Designing a minibinder against a DUF6378 domain-containing protein

The target is a DUF6378 domain-containing protein, or possibly one domain of it: MLSTEILEKVKKLVSSDRAKQNGDIVENHENIGRLWSGYLQNKTKLNINILPEDVANLMVLLKIARSQGGAFNLDDFVDMTGYSAIAGQITSKRHELGDTLGVSNDKKANNK

The starting binder has 83 residues: SKNERILKTMKKMFSKFFGLTFDPTDDAAAFIEALKNSDNPDAKEFFGKYQAAKKAVDDALGPSDDEDTLILALIIAITDFFF

A model of the two together, with the target as the first chain:
């Protein structure tokens, strides 16, 4: 299967009726991040704040691991591509808001 | 309680996606009972994922119905169902 055909499958998956029925993709990642944060905070006693982009990136890692551990399944690659796109969507919005507020380079300044 | 924020988030998700209604004092056991008894097809599918997650947790950690164990199984099932 060509990479462009995989991208078309990803576009259909992300825009599917199930995705719409499950509500806002970003909101779902926010809620999962809250659940994962709550679990880890209770377990470690550390202040853990898993952001929605962190959820998406962690799901990419999960799909990479699954692709290494069994019989070939194209769905692992389709899924990790979808989560990477979602991570990009969420992260680009956060960067855009930082630029609007004039604070987008605070990390870079602190790295000096 | 230590689980208050987790339970609040779950109530919001289960209400929105499965049409379930919960009292402020409902806990993880109440969620599981409501999911089990729901006629909503998505809630039925979700309950199947919960049962698989609960079995996996019991196999790994030993059988337990403590609220922390039920919450872990619910988080696994929510992650599996929505992703």
């Amino acid at each position: 299967m060509l990479s462009t055909e995989i991208l078309e499958k990803v576009k259909k998956l992300v825009s599917s009726d199930r995705a719409k029925q499950n509500g806002d993709i970003v909101e779902n990642h926010e809620n999962i991040g809250r659940l994962w944060s709550g679990y880890l905070q209770n377990k470690t006693k550390l202040n853990i704040n898993i952001l929605p982009e962190d959820v998406a990136n962690l799901m990419v890692l999960l799909k990479i691991a699954r692709s290494q551990g069994g019989a070939f399944n194209l769905d692992d690659f389709v899924d990790m591509t979808g989560y990477s796109a979602i991570a990009g969507q969420i992260t680009s919005k956060r960067h855009e808001l930082g630029d609007t507020l004039g604070v987008s380079n605070d990390k870079k300044a602190n790295n000096k | 309680s230590k689980n208050e924020r987790i339970l609040k988030t779950m109530k919001k998700m289960f209400s929105k996606f499965f049409g379930l209604t919960f009292d402020p004092t409902d806990d993880a056991a109440a969620f599981i009972e409501a999911l089990k008894n729901s006629d909503n097809p998505d809630a039925k599918e979700f309950f199947g994922k919960y049962q698989a997650a609960k079995k996996a947790v019991d196999d790994a950690l030993g059988p337990s119905d403590d609220e922390d164990t039920l919450i872990l199984a619910l988080i696994i099932a929510i992650t599996d169902f929505f992703f």

The site is mostly helical, spanning target E27 to N42 and taking in target V55, M59 and Y83, plus the target's loop residues N22 and G23. The binder meets it with helix 1, helix 4 and its last residue. Below, residues belong to the binder unless marked as the target's.

All structures and outcomes here are computed, and none has been confirmed by experiment. Each mutant is compared with the parent sequence, the best design so far, and its mutations carry forward only if it improves on that sequence.

Problem: Assess whether K16H/D42S damages predicted binding.

Solution: It does, severely. K16 in helix 1 forms a salt bridge with target E27, while D42 in helix 3 has no steady target contact. The shorter, mostly neutral histidine probably loses that bridge, but the mutant cannot be placed reliably on the target, and neither mutation is tested alone.

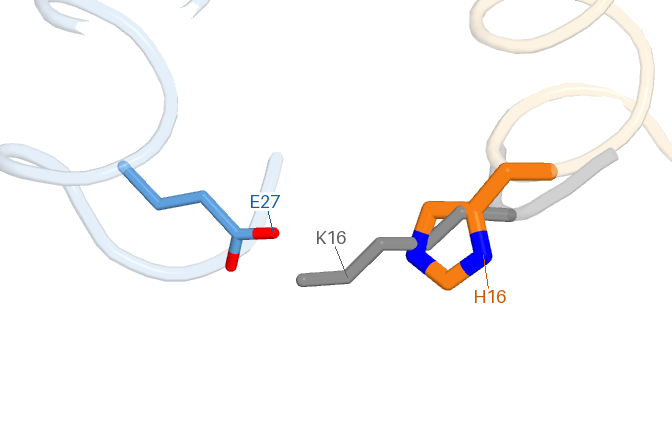
K16H beside target E27, with the old side chain gray, the new one orange and target residues blue. Here and below, any dashes link polar atoms that lie close in one sampled model; the description keeps to bonds found in a majority of the models.

Problem: Assume M13V is introduced. Is binding predicted to drop?

Solution: Yes, sharply. M13 in helix 1 rests against target N31, and the mutant has no dependable bound model. Valine is shorter and less suited to helices, so it may both miss the contact and unsettle helix 1.

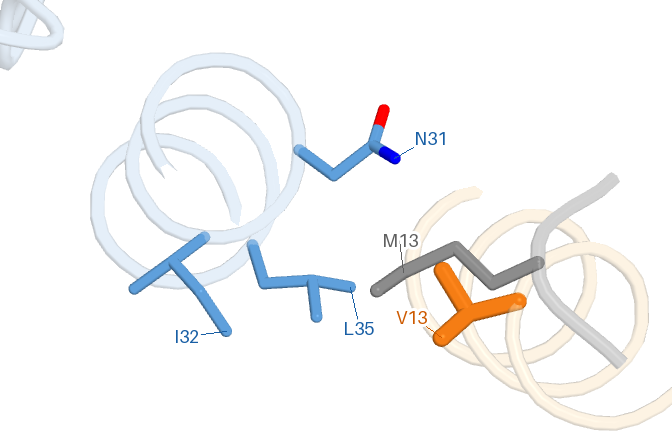
M13V with target N31, I32 and L35.

Problem: In predicted binding, is K2H/K12H an improvement or a regression?

Solution: A large regression. In helix 1, K2 lies against target N42 and makes a backbone hydrogen bond to it, while K12 sits near the like charge of target R34. Easing that repulsion might seem helpful, and with the mutant's placement uncertain, the contacts leave the loss unexplained.

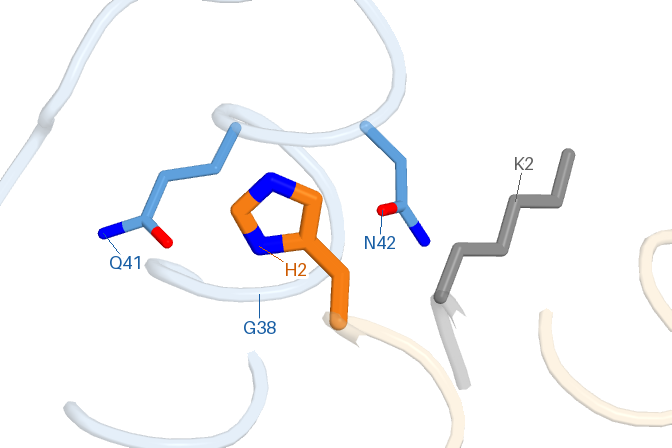
K2H with target G38, Q41 and N42.

Problem: Assess whether D42T/T79I harms modelled binding.

Solution: It does, badly. D42 makes no lasting contact, but T79 in helix 4 both touches and hydrogen-bonds to target W36. Isoleucine lacks the hydroxyl for that bond, a plausible cause, though D42T may contribute and no trustworthy complex emerges.

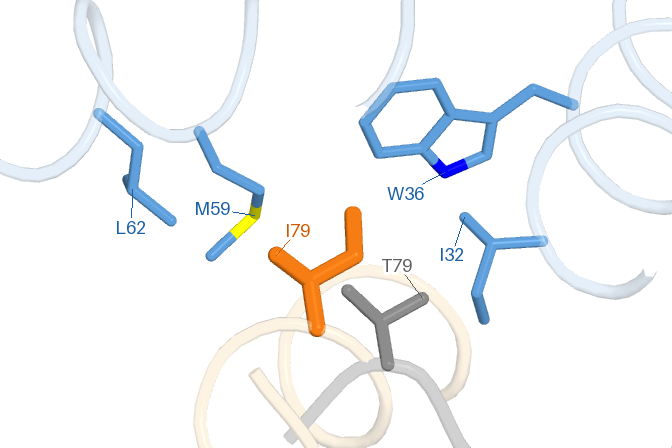
T79I with target I32, W36, M59 and L62.

Problem: Suppose E45Q/L72F is introduced. Is binding expected to fall?

Solution: Yes, steeply. E45 in helix 3 has no steady partner on the target, whereas L72 in helix 4 leans on target Y39. A bulkier ring may fit poorly there, although the paired mutations and an uncertain bound structure leave this open.

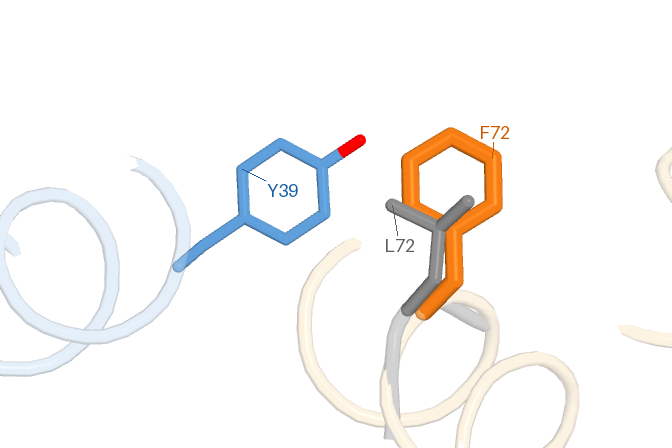
L72F with target Y39.

Problem: Is T9Q/E45N an improvement or a regression in computed binding?

Solution: A major regression. Unlike E45, T9 in helix 1 sits in the interface, against target N31 and L35. The longer, more polar glutamine may not suit that spot, but there is no reliable complex to show it, and E45N could share the blame.

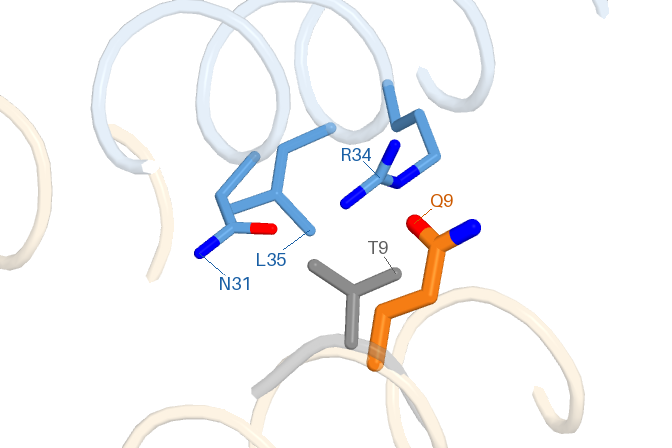
T9Q with target N31, R34 and L35.

Problem: Assess whether M10E damages predicted binding.

Solution: It does, greatly. M10 in helix 1 makes a hydrophobic contact with target L35, and the mutant finds no convincing position. The likely cost is burying a charged carboxylate against leucine.

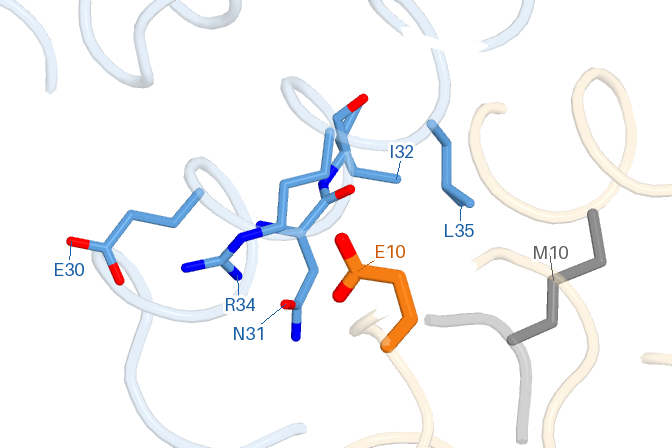
M10E overlaid on the parent sequence's bound structure, with target E30, N31, I32, R34 and L35.

Problem: Assume R5E/E45D is introduced. Is binding predicted to drop?

Solution: Yes, by a wide margin. R5 in helix 1 only grazes target Q41, and E45 holds no steady contact, so the contacts explain little. The charge reversal might disturb the binder itself, but the mutant's binding mode is unresolved.

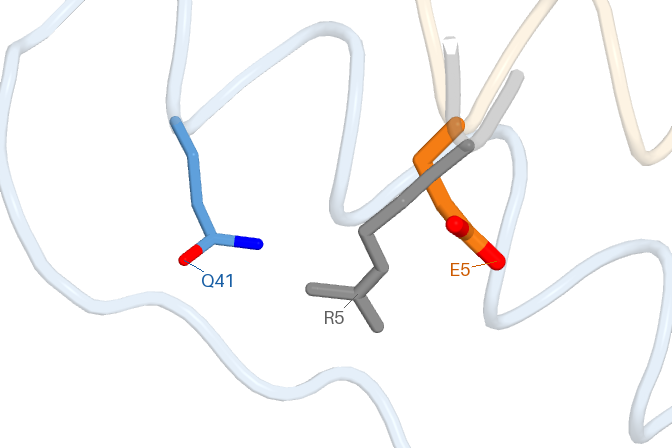
R5E with target Q41.

Problem: In modelled binding, is L72A an improvement or a regression over the parent sequence?

Solution: A large regression. No dependable complex is predicted, but alanine is probably too short to reach target Y39 as leucine does. This lone mutation shows that position 72 matters in its own right.

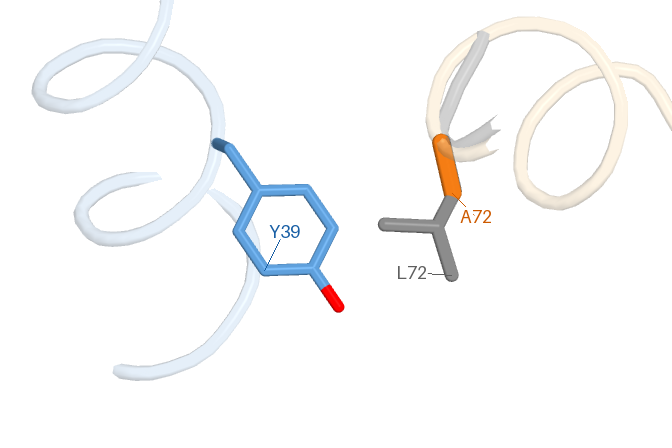
L72A with target Y39.

Problem: Assess whether K16H/F82L weakens computed binding.

Solution: It does, drastically. F82 in helix 4 only brushes target N22 and N28, while K16 pairs with target E27. Both mutants carrying K16H lack a reliable bound structure, which points to the salt bridge without isolating it.

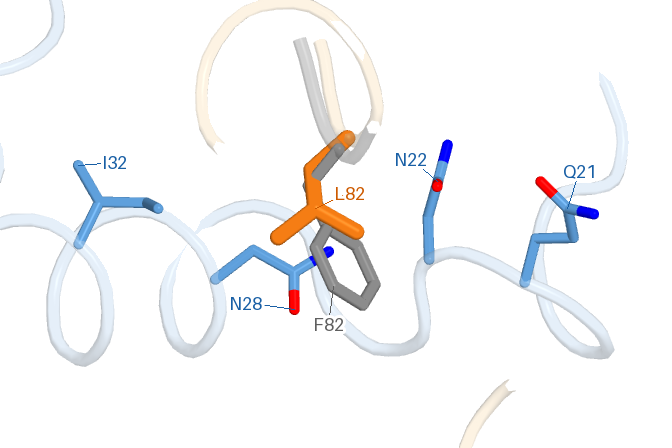
F82L with target Q21, N22, N28 and I32.

Problem: Suppose M10V/F81N is introduced. Is binding expected to fall?

Solution: Yes, a long way. M10 meets target L35, and F81 in helix 4 skims target N22; the new contacts are uncertain. Valine is hydrophobic but short, so position 10 may need reach as well as nonpolar character, though F81N could also be responsible.

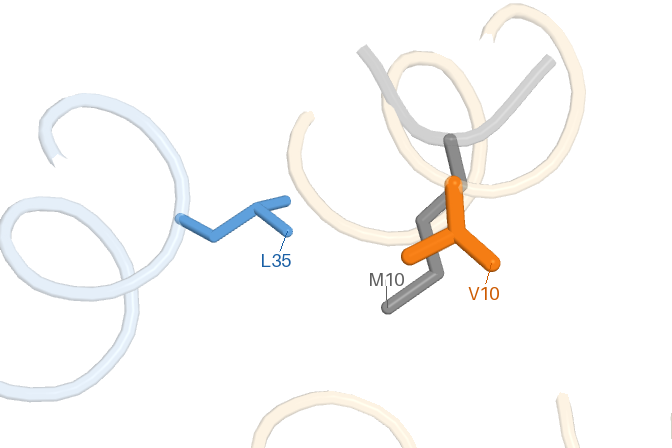
M10V with target L35.

Problem: Is I78Y an improvement or a regression in predicted binding?

Solution: A severe regression. I78 in helix 4 nestles against target L35, and the mutant settles into no clear arrangement. Tyrosine's large ring and hydroxyl probably crowd this aliphatic patch.

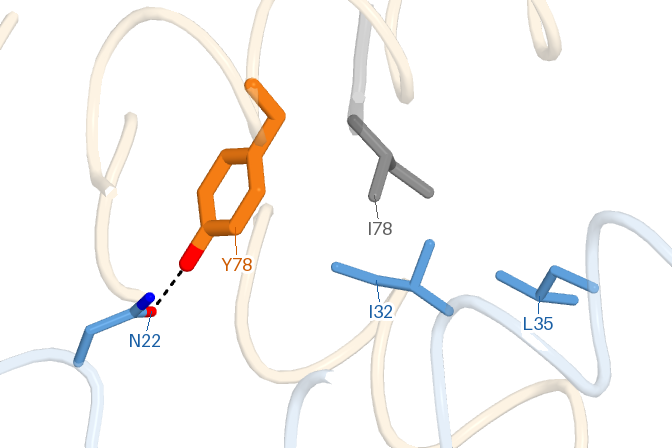
I78Y with target N22, I32 and L35.

Problem: Assess whether K2N/F17N damages predicted binding.

Solution: It doesn't; predicted binding improves, and this mutant becomes the parent sequence. Where K2 engaged target N42, N2 hydrogen-bonds to both that residue and the backbone of target G38. Further along helix 1, F17 lay against target N22 and G23, whereas N17 hardly reaches target N22. Asparagine's short amide may suit the polar groups near position 2 better than lysine or histidine, but neither mutation can take sole credit.

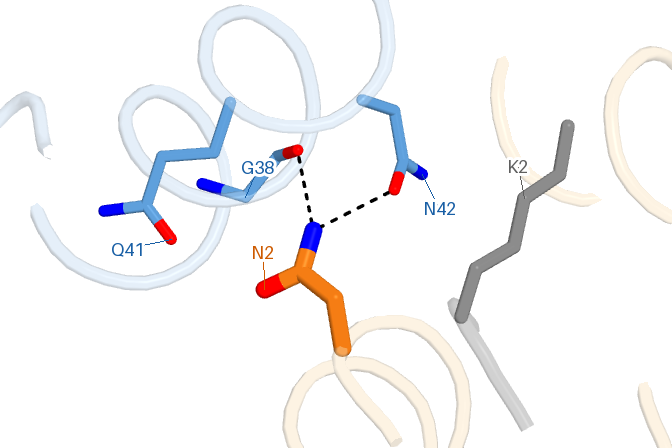
K2N with target G38, Q41 and N42.

Problem: Assume F82N/F83S is introduced. Is binding predicted to drop?

Solution: Yes, heavily. F82 makes only glancing contact, but the terminal F83 sits among target H29, I32, V55, M59 and Y83. A small polar serine would presumably leave this largely hydrophobic pocket unfilled, though F82N may add to the loss and the mutant has no credible placement.

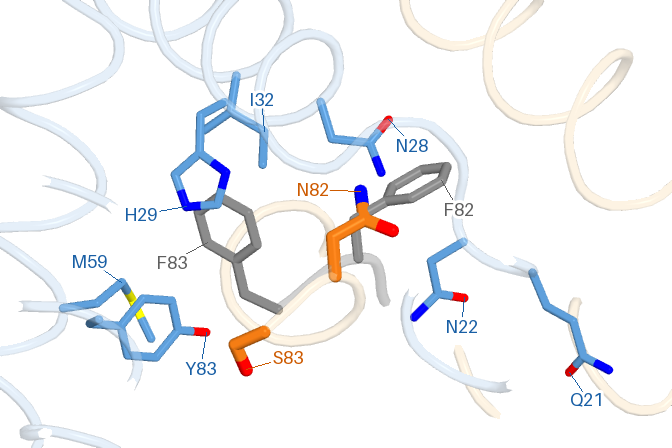
F82N/F83S with target Q21, N22, N28, H29, I32, M59 and Y83.

Problem: In computed binding, is I6L/L72I an improvement or a regression?

Solution: A large regression. In helix 1, L6 keeps I6's contact with target G38 and adds target L35, while I72 still meets target Y39. These contacts do not explain the loss; side-chain branching may matter at either position.

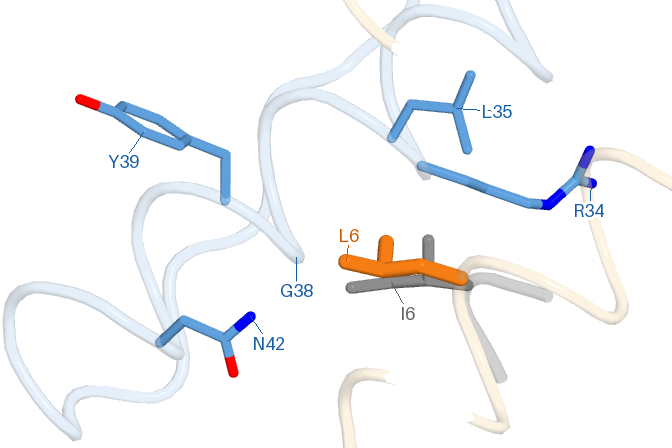
I6L with target R34, L35, G38, Y39 and N42.

Problem: Assess whether F83L harms modelled binding.

Solution: It doesn't; modelled binding improves, and the mutation is kept. L83 retains the contacts with target H29, I32, V55 and M59. It no longer presses against target Y83 but keeps the backbone hydrogen bond to it. Nearby, I78 gains packing with target I32, F81 with target N22, and F82 with target N28. Leucine, smaller yet still hydrophobic, may fill the pocket while letting helix 4 settle closer.

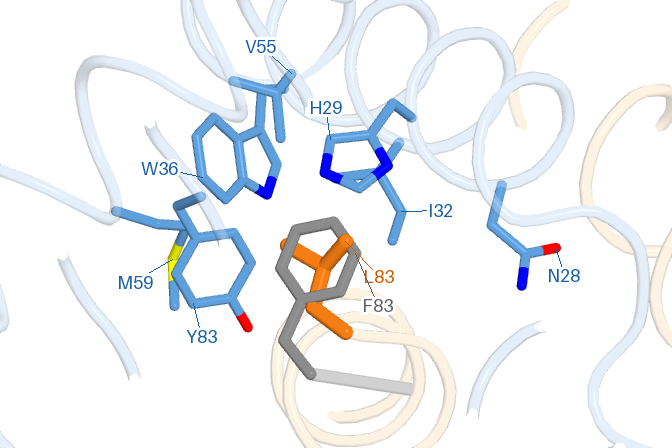
F83L with target N28, H29, I32, W36, V55, M59 and Y83.

The best design of the series carries K2N/F17N/F83L and is predicted to bind far better than the start, with a confidently modelled interface: SNNERILKTMKKMFSKNFGLTFDPTDDAAAFIEALKNSDNPDAKEFFGKYQAAKKAVDDALGPSDDEDTLILALIIAITDFFL

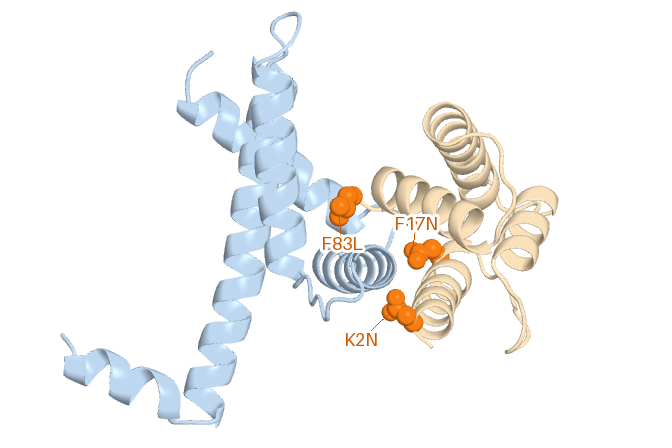
The final complex, with the target pale blue, the binder pale orange and side chains that differ from the start as orange spheres.

The predictions favor a binder that covers target N31, I32 and L35 with T9, M10, M13, I75 and I78, and sets I6 against target G38 and L72 against target Y39. At position 83 they favor a hydrophobic side chain, leucine over phenylalanine, with F81 and F82 packed nearby. Polar contacts complete the preferred interface: N2 and N3 with target N42, K16 with target E27, and T79 with target W36, although none of these is tested alone.

The clearest things to avoid are a negative charge at position 10, a short branched residue at 13, a very small one at 72 and a bulky polar ring at 78. Paired mutations also caution against a small polar residue at 83, and against treating leucine and isoleucine as interchangeable at 6 and 72.